# An antibody against a bacterial dehydrogenase domain protein

The surface we are looking at spans helices, loops and neighboring strands, and it is largely polar, with several acidic side chains. It belongs to a bacterial UDP-glucose/GDP-mannose dehydrogenase N-terminal domain-containing protein, and our binder is an antibody Fv. Every structure and outcome here is a computational prediction, untested by experiment.

The target: MSITVAGTGYVGLVTGVCLAELGHQVTCIDIQEEKIETLQAGHSPIYEPGLEPLLQNNLSSGRLDFTTDSQSAHK

The starting antibody: VH: QVHLQQSGAELLRPGTSVKMSCKASGYTFTSNRIGWTKQRPGHGLEWIGDINPFSGNTNYNEKFKGKATLTADKSSSTAYMQFSSLTSEDSAIYYCARLGYDGKALNLMDYWGQGTSVTVSS VL: DIILTQDELSNPVTSGESVSISCRSSKSLEILDDKYLLNWFLQRPGQSPQLLIYLVSKRASGVSDRFSGSGSGTDFTLEISRVKAEDVGVYYCQQNRRRPFTFGGGTKLEIK

Predicted starting complex, target first:
Amino acid sequence: MSITVAGTGYVGLVTGVCLAELGHQVTCIDIQEEKIETLQAGHSPIYEPGLEPLLQNNLSSGRLDFTTDSQSAHK
Amino acid sequence: QVHLQQSGAELLRPGTSVKMSCKASGYTFTSNRIGWTKQRPGHGLEWIGDINPFSGNTNYNEKFKGKATLTADKSSSTAYMQFSSLTSEDSAIYYCARLGYDGKALNLMDYWGQGTSVTVSS
Amino acid sequence: DIILTQDELSNPVTSGESVSISCRSSKSLEILDDKYLLNWFLQRPGQSPQLLIYLVSKRASGVSDRFSGSGSGTDFTLEISRVKAEDVGVYYCQQNRRRPFTFGGGTKLEIK
């Protein structure tokens, strides 16, 4: 199932990573380019124990994507 | 064991389109993005974009937006790149590469296809 | 876009010598506390590029310990000790800190 999450604040990021860990196709959208670039490189802008390894695993597996482009999120 | 097999050389006329392929084997196709690069003599290597075969999501180098279209077919484990409105500037070798992860770093171009030579005759 | 600049080697290298190849970035490649997203590739004649070094200094699987990388910030170096005929080719640095990913112009290594 593909899911789009609007925003990569604390709630959006944690929700997105958890849904990806459950096996969903997750695309997180944010307008802040610098934040998206850092997330795409696998670094979490928030500290939450266990979050960064889950972020990286789900990015590497393709279940999780970050983008500023809302059009690409609906493929 | 990871292998990326690219389609054969193309000789094309200006103004036409070309669609080249990159067939993956030896790993789960949907578990890694596929990136594409252009190599011309004297111009080095240019990253064109990448595609997530799981989601279909793409990232494009702005230089190639409108020129390149990246797609993936999960059922055949094949990524595609289509170029439109070919000019002599598009004559190059095009590589696909897997964007890997070693547990420490993401987006490692760890396995490359053999390249597809494209020649656009004037 | 992040621009990577590589210097040319002025002369072919004698087999068994050491050589250093430089790469300079237009912007810092830091992602986290002294972790920099700078990689090195070798393209041997007629072959596809091969990943040699990632995260500045980590060797890819199967890469000889004759290859070592160093650097920080915007200045990076690839060192090749005891150069062999099999090392002939073009060396590219590459950054994957942010898209678009970019490559240096390449440094050609030849043996006399």

Numbering is sequential along each chain. We compare each candidate with the baseline, the best design so far.

## Heavy-chain R33D and light-chain L37N

Heavy-chain R33 forms a salt bridge with target D65, while light-chain L37 grazes target A41. Mutating both is predicted to impair binding severely. No reliable pose emerges, plausibly because one carboxylate now faces another.

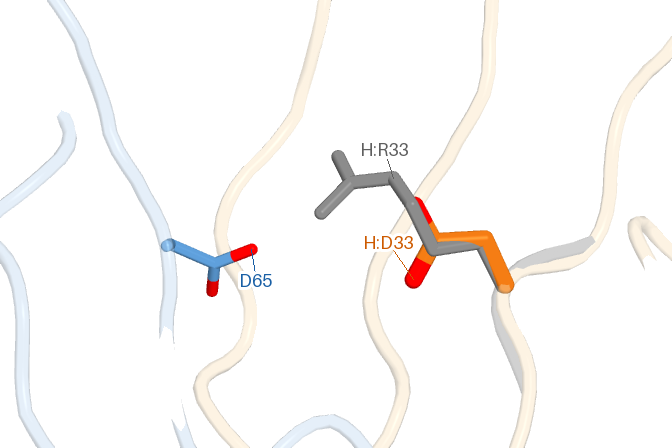
Heavy-chain R33D overlaid on the baseline pose near target D65, with the old side chain gray, the new one orange and target residues blue. These views use one predicted model apiece and draw its polar contacts as dashes; the discussion ignores those that don't recur across predictions.

## Heavy-chain S31T/N59H

Heavy-chain S31 brushes target S60, S61 and G62, and heavy-chain N59 just reaches target Q40. Predicted binding is essentially unchanged. T31 stays peripheral, and H59 hydrogen-bonds to Q40 without evident benefit, so we keep the baseline.

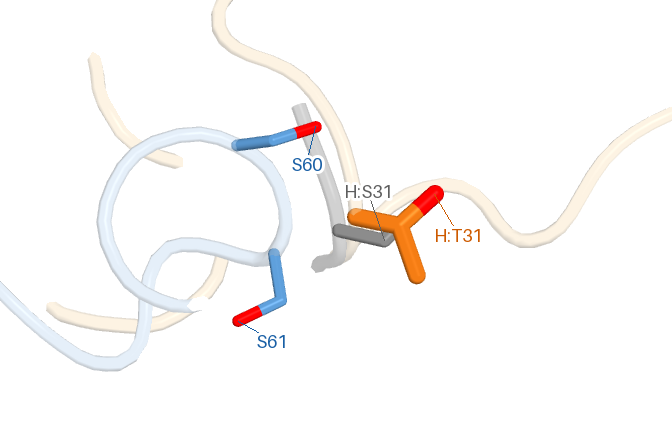
Heavy-chain S31T beside target S60 and S61.

## Heavy-chain Y101N/G103N/N107H and light-chain R98W

On the heavy chain, Y101 rests against target Q56 and S60, hydrogen-bonding to Q56; G103 skims Q56; and N107 bonds to the target Q40 backbone. Light-chain R98 pairs with target E37.

The modelled interface deteriorates. N101 bonds to S60 but leaves Q56, N103 makes no steady contact, H107 leans on Q40, and W98 lies against target E34 and E37. Losing both aromatic coverage and polar bonds may explain the decline.

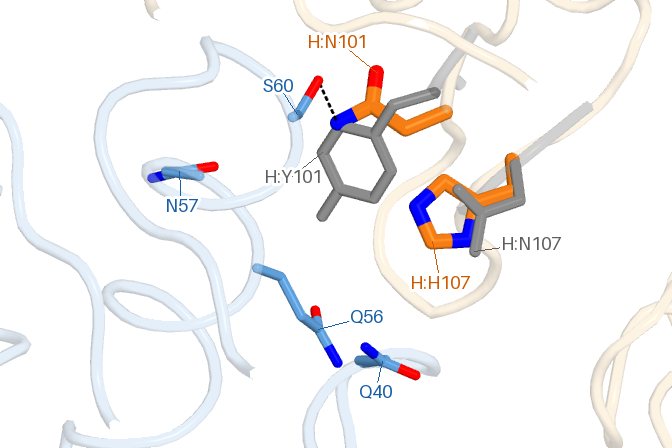
Heavy-chain Y101N/N107H with target Q40, Q56, N57 and S60.

## Heavy-chain S55N and light-chain I31Q

Heavy-chain S55 sits against target Q25 and hydrogen-bonds to D65. Light-chain I31 covers target T38, A41 and H43. Predicted affinity decreases sharply, and the antibody cannot be placed reliably. Crowding near D65 or the loss of a nonpolar contact could be responsible.

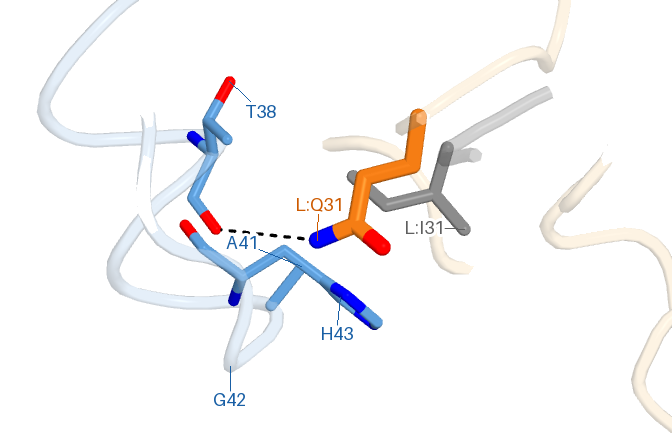
Light-chain I31Q near target T38, A41, G42 and H43.

## Heavy-chain Y101F and light-chain R98H

We return to heavy-chain Y101, on target Q56 and S60, and light-chain R98, paired with target E37. These mutations are predicted to improve binding, giving us a new baseline.

F101 keeps the ring contacts without the hydroxyl, and H98 hydrogen-bonds to E37. Nearby, light-chain K27 gains a salt bridge to target E34, the light-chain R99 backbone bonds to E37, and heavy-chain N59 bonds to target Q40. The benefit may lie in this rearranged network, though we cannot credit either mutation alone.

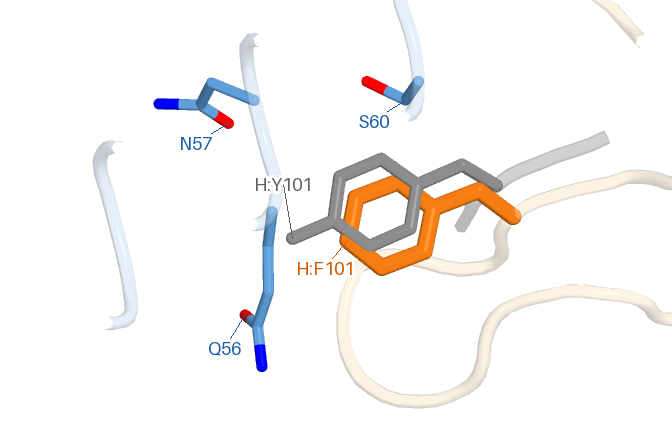
Heavy-chain Y101F with target Q56, N57 and S60.

## Heavy-chain N52D/S55V/F101V and light-chain I31L

Heavy-chain N52 hydrogen-bonds to target D65 and the G62 backbone, S55 also bonds to D65, and F101 covers target Q56 and S60. Light-chain I31 touches target T38 and H43. This set is expected to hurt badly, and it yields no dependable pose. Replacing D65's hydrogen-bond donors with an acid and a hydrocarbon is a likely cause.

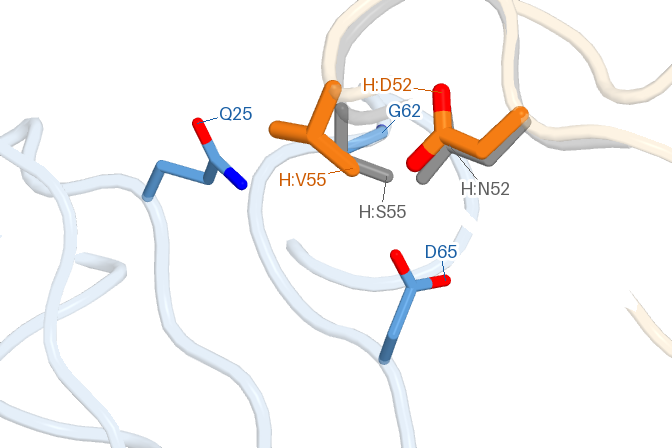
Heavy-chain N52D/S55V overlaid on the baseline pose near target Q25, G62 and D65.

## Heavy-chain N57F and light-chain L32S

Heavy-chain N57 hydrogen-bonds to target T27 and D65, while light-chain L32 now only brushes target H43. Predicted affinity increases, and both mutations enter the baseline.

F57 spreads across target D65, T67 and S72, and S32 settles against H43. Heavy-chain R33 also gains bonds to the target backbone at L59 and L64. Closer fit at either site might outweigh the asparagine's lost bonds.

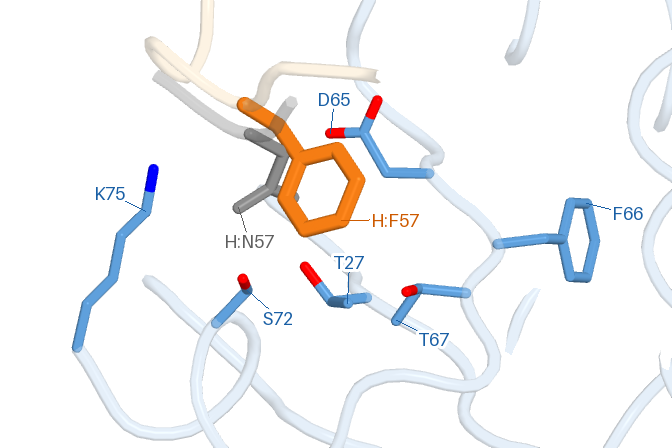
Heavy-chain N57F among target T27, D65, F66, T67, S72 and K75.

## Heavy-chain R33W/F54S/F101Q/N107H

Heavy-chain R33 holds target D65 and the nearby backbone, F54 covers target Q25, G62 and R63, F101 covers Q56 and S60, and N107 bonds to the Q40 backbone. Predicted binding is greatly reduced. With no trustworthy pose, we can only suspect that removing the charge and the existing rings together is too much.

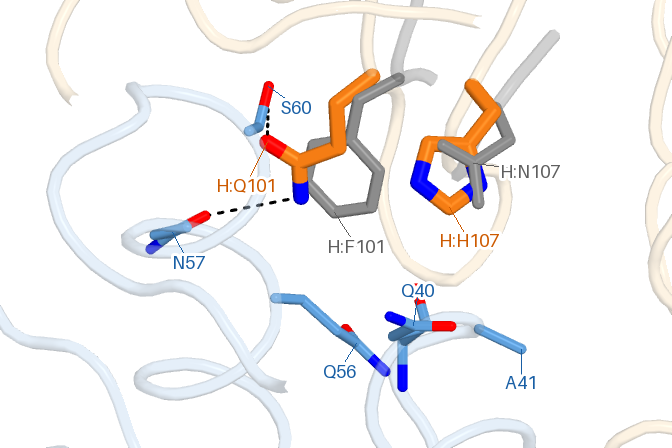
Heavy-chain F101Q/N107H near target Q40, A41, Q56, N57 and S60.

## Heavy-chain S31T/N52R

Heavy-chain S31 lightly touches target S60 and S61, and N52 links target G62 and D65. The modelled interface deteriorates markedly.

T31 meets S61, while R52 forms a salt bridge with D65 and bonds to the target L59 backbone. But heavy-chain R33 loses its backbone bonds, and F54 leaves G62. Since S31T appeared harmless earlier, the long arginine probably disrupts its neighbors, despite its attractive charge.

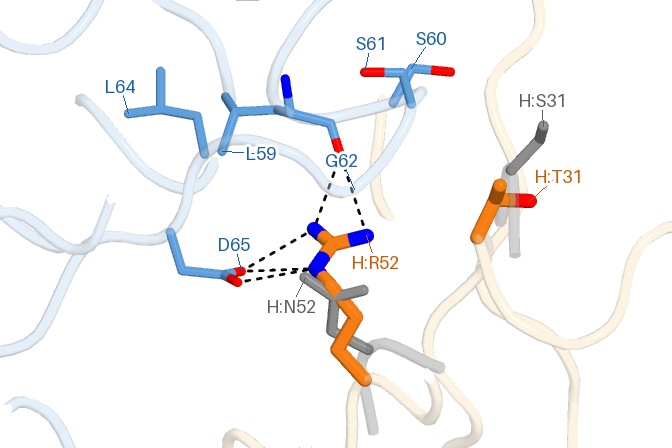
Heavy-chain S31T/N52R with target L59 through G62, L64 and D65.

## Heavy-chain N32S/R33V/N52Y/S55I

Heavy-chain N32 grazes target S60, while R33, N52 and S55 all converge on target D65. These mutations are predicted to impair binding heavily, leaving the pose unresolved. Presumably the carboxylate is poorly served by bulkier or less polar partners.

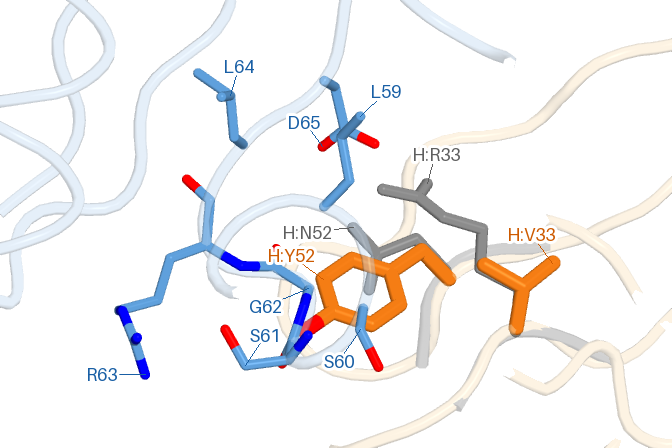
Heavy-chain R33V/N52Y overlaid on the baseline pose near target L59 through D65.

## Heavy-chain R33K and light-chain L37F

Heavy-chain R33 engages target D65 and the backbone of L59 and L64; light-chain L37 skims target A41. Predicted affinity decreases steeply.

K33 keeps the salt bridge but not the backbone bonds, F37 presses against A41, and heavy-chain L106 loses target Q56. Lysine may be a poor substitute for arginine's broad guanidinium group, or the added ring may upset the fit.

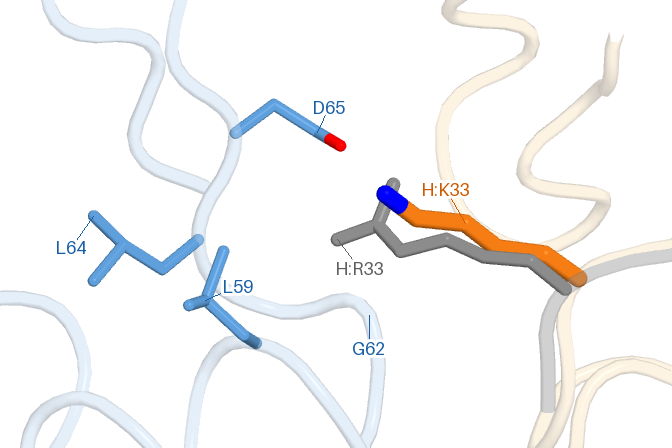
Heavy-chain R33K with target L59, G62, L64 and D65.

## Heavy-chain N32S/S55W/L106N and light-chain L37V

On the heavy chain, N32 brushes target S60, S55 meets target Q25 and D65, and L106 lies against target Q56, L59 and S60. Light-chain L37 just reaches target A41. Predicted binding is much reduced.

The pose shifts. W55 lies on target S2, Q25, V26 and T27, N106 moves to Q40 and A41, and the new S32 and V37 lack steady contacts. Heavy-chain R33 and N52 lose their bonds to the target backbone. Tryptophan may simply need too much room.

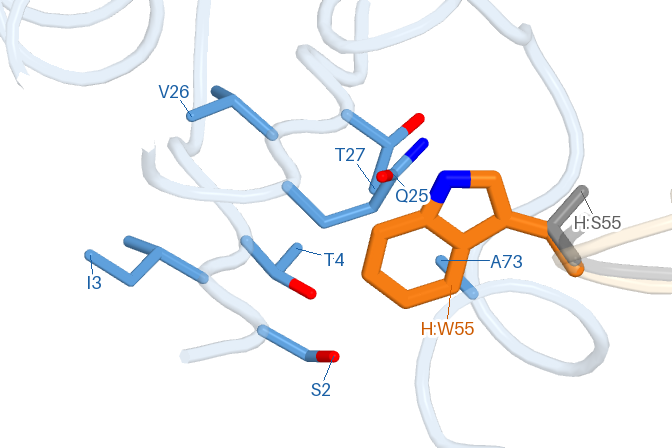
Heavy-chain S55W near target S2, T4, Q25, V26 and T27, with the baseline overlaid on the candidate's pose.

## Heavy-chain R33V/G56L

Heavy-chain R33 grips target D65 and the adjacent backbone, whereas G56 has no steady target contact. This pair is expected to hurt. Neither new side chain steadily engages the target, although heavy-chain L106 picks up target A41. Losing the arginine's interactions is the simplest explanation.

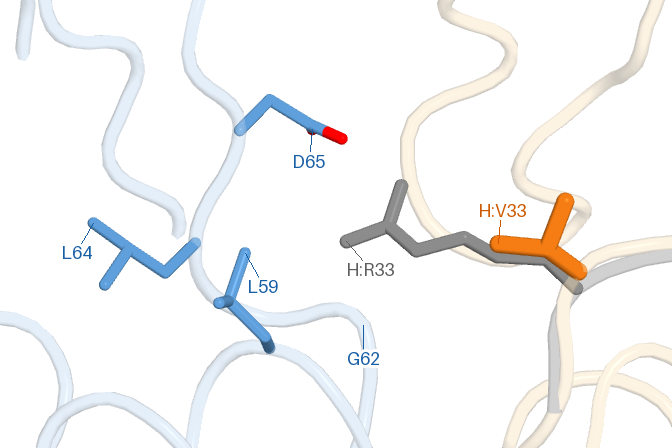
Heavy-chain R33V near target L59, G62, L64 and D65.

## Heavy-chain N32G/F57N/A105V and light-chain I31L

Heavy-chain N32 grazes target S60, F57 covers target D65, T67 and S72, and A105 has no steady contact. Light-chain I31 touches target T38 and H43. The modelled interface improves, and this becomes the baseline.

G32 makes a backbone-to-backbone hydrogen bond with S60, perhaps because glycine allows a closer approach. The restored N57 bonds to target T27 and D65, light-chain L31 adds target A41, and V105 makes no steady contact. Heavy-chain N59 loses its bond to Q40 and R33 its backbone bonds, so those appear dispensable. No single mutation can claim the gain.

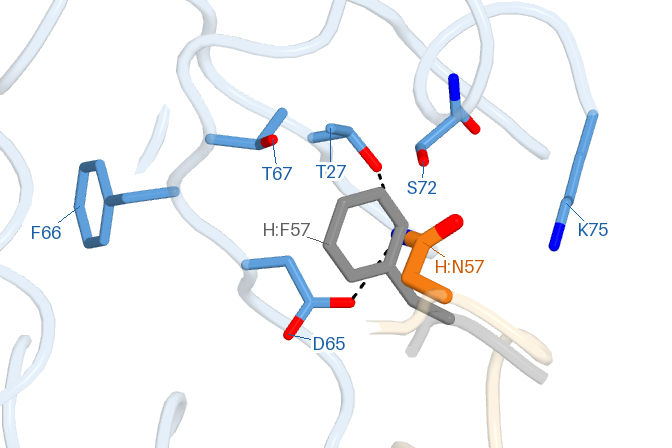
Heavy-chain F57N among target T27, D65, F66, T67, S72 and K75.

## Heavy-chain T58F/L106R and light-chain L31P/R97N

Heavy-chain T58 skims target S72, and L106 rests on target Q56, L59 and S60. Light-chain L31 covers target T38, A41 and H43, while R97 pairs with target E34 and bonds to T38. Predicted binding is drastically reduced, with no credible pose. Losing both leucines and a salt bridge could account for it.

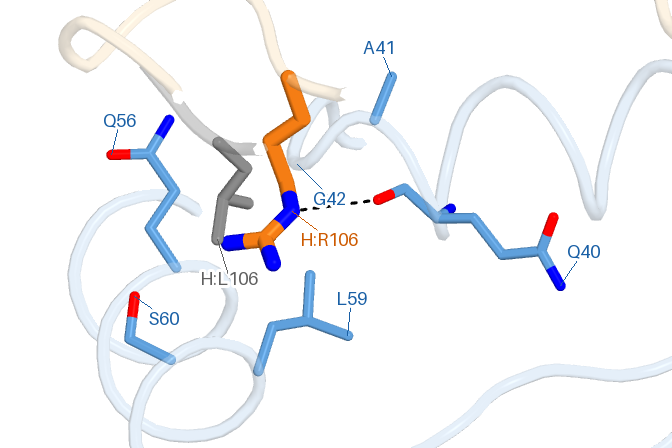
Heavy-chain L106R near target Q40, A41, G42, Q56, L59 and S60.

## What this target asks of a binder

Our best design carries heavy-chain N32G/Y101F/A105V and light-chain I31L/L32S/R98H. Its interface is modelled with confidence, and its predicted binding is far better than at the start.

The final antibody: VH: QVHLQQSGAELLRPGTSVKMSCKASGYTFTSGRIGWTKQRPGHGLEWIGDINPFSGNTNYNEKFKGKATLTADKSSSTAYMQFSSLTSEDSAIYYCARLGFDGKVLNLMDYWGQGTSVTVSS VL: DIILTQDELSNPVTSGESVSISCRSSKSLELSDDKYLLNWFLQRPGQSPQLLIYLVSKRASGVSDRFSGSGSGTDFTLEISRVKAEDVGVYYCQQNRHRPFTFGGGTKLEIK

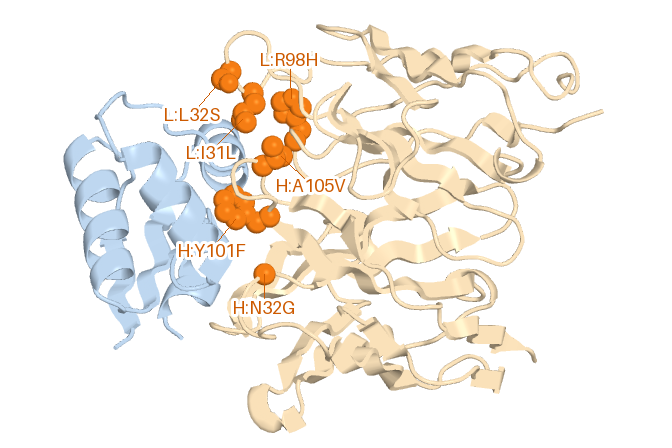
The final complex, with the target pale blue, the binder pale orange and side chains that differ from the start as orange spheres.

The predictions favor surrounding target D65 with heavy-chain R33 for charge and compact hydrogen-bond donors at N52 and S55. Heavy-chain position 57 accommodates asparagine or phenylalanine, and glycine at 32 appears to suit the target S60 backbone.

They also favor nonpolar cover: heavy-chain F54 over target Q25, G62 and R63; heavy-chain F101 and L106 over Q56, L59 and S60; and light-chain L31 over T38, A41 and H43, with a small S32 alongside. The helix bearing target E34, E37 and Q40 takes positive or hydrogen-bonding partners, supplied by light-chain K27, R97, H98 and R99, with heavy-chain N107 bonding to the Q40 backbone.

Finally, they argue against acids facing D65 and extra bulk at heavy-chain 52 or 55. Every candidate that replaces heavy-chain R33, N52 or S55, or light-chain L37, fares worse, although always in company with other mutations. Here, an added salt bridge or a larger contact patch seems worthwhile only if the surrounding fit survives.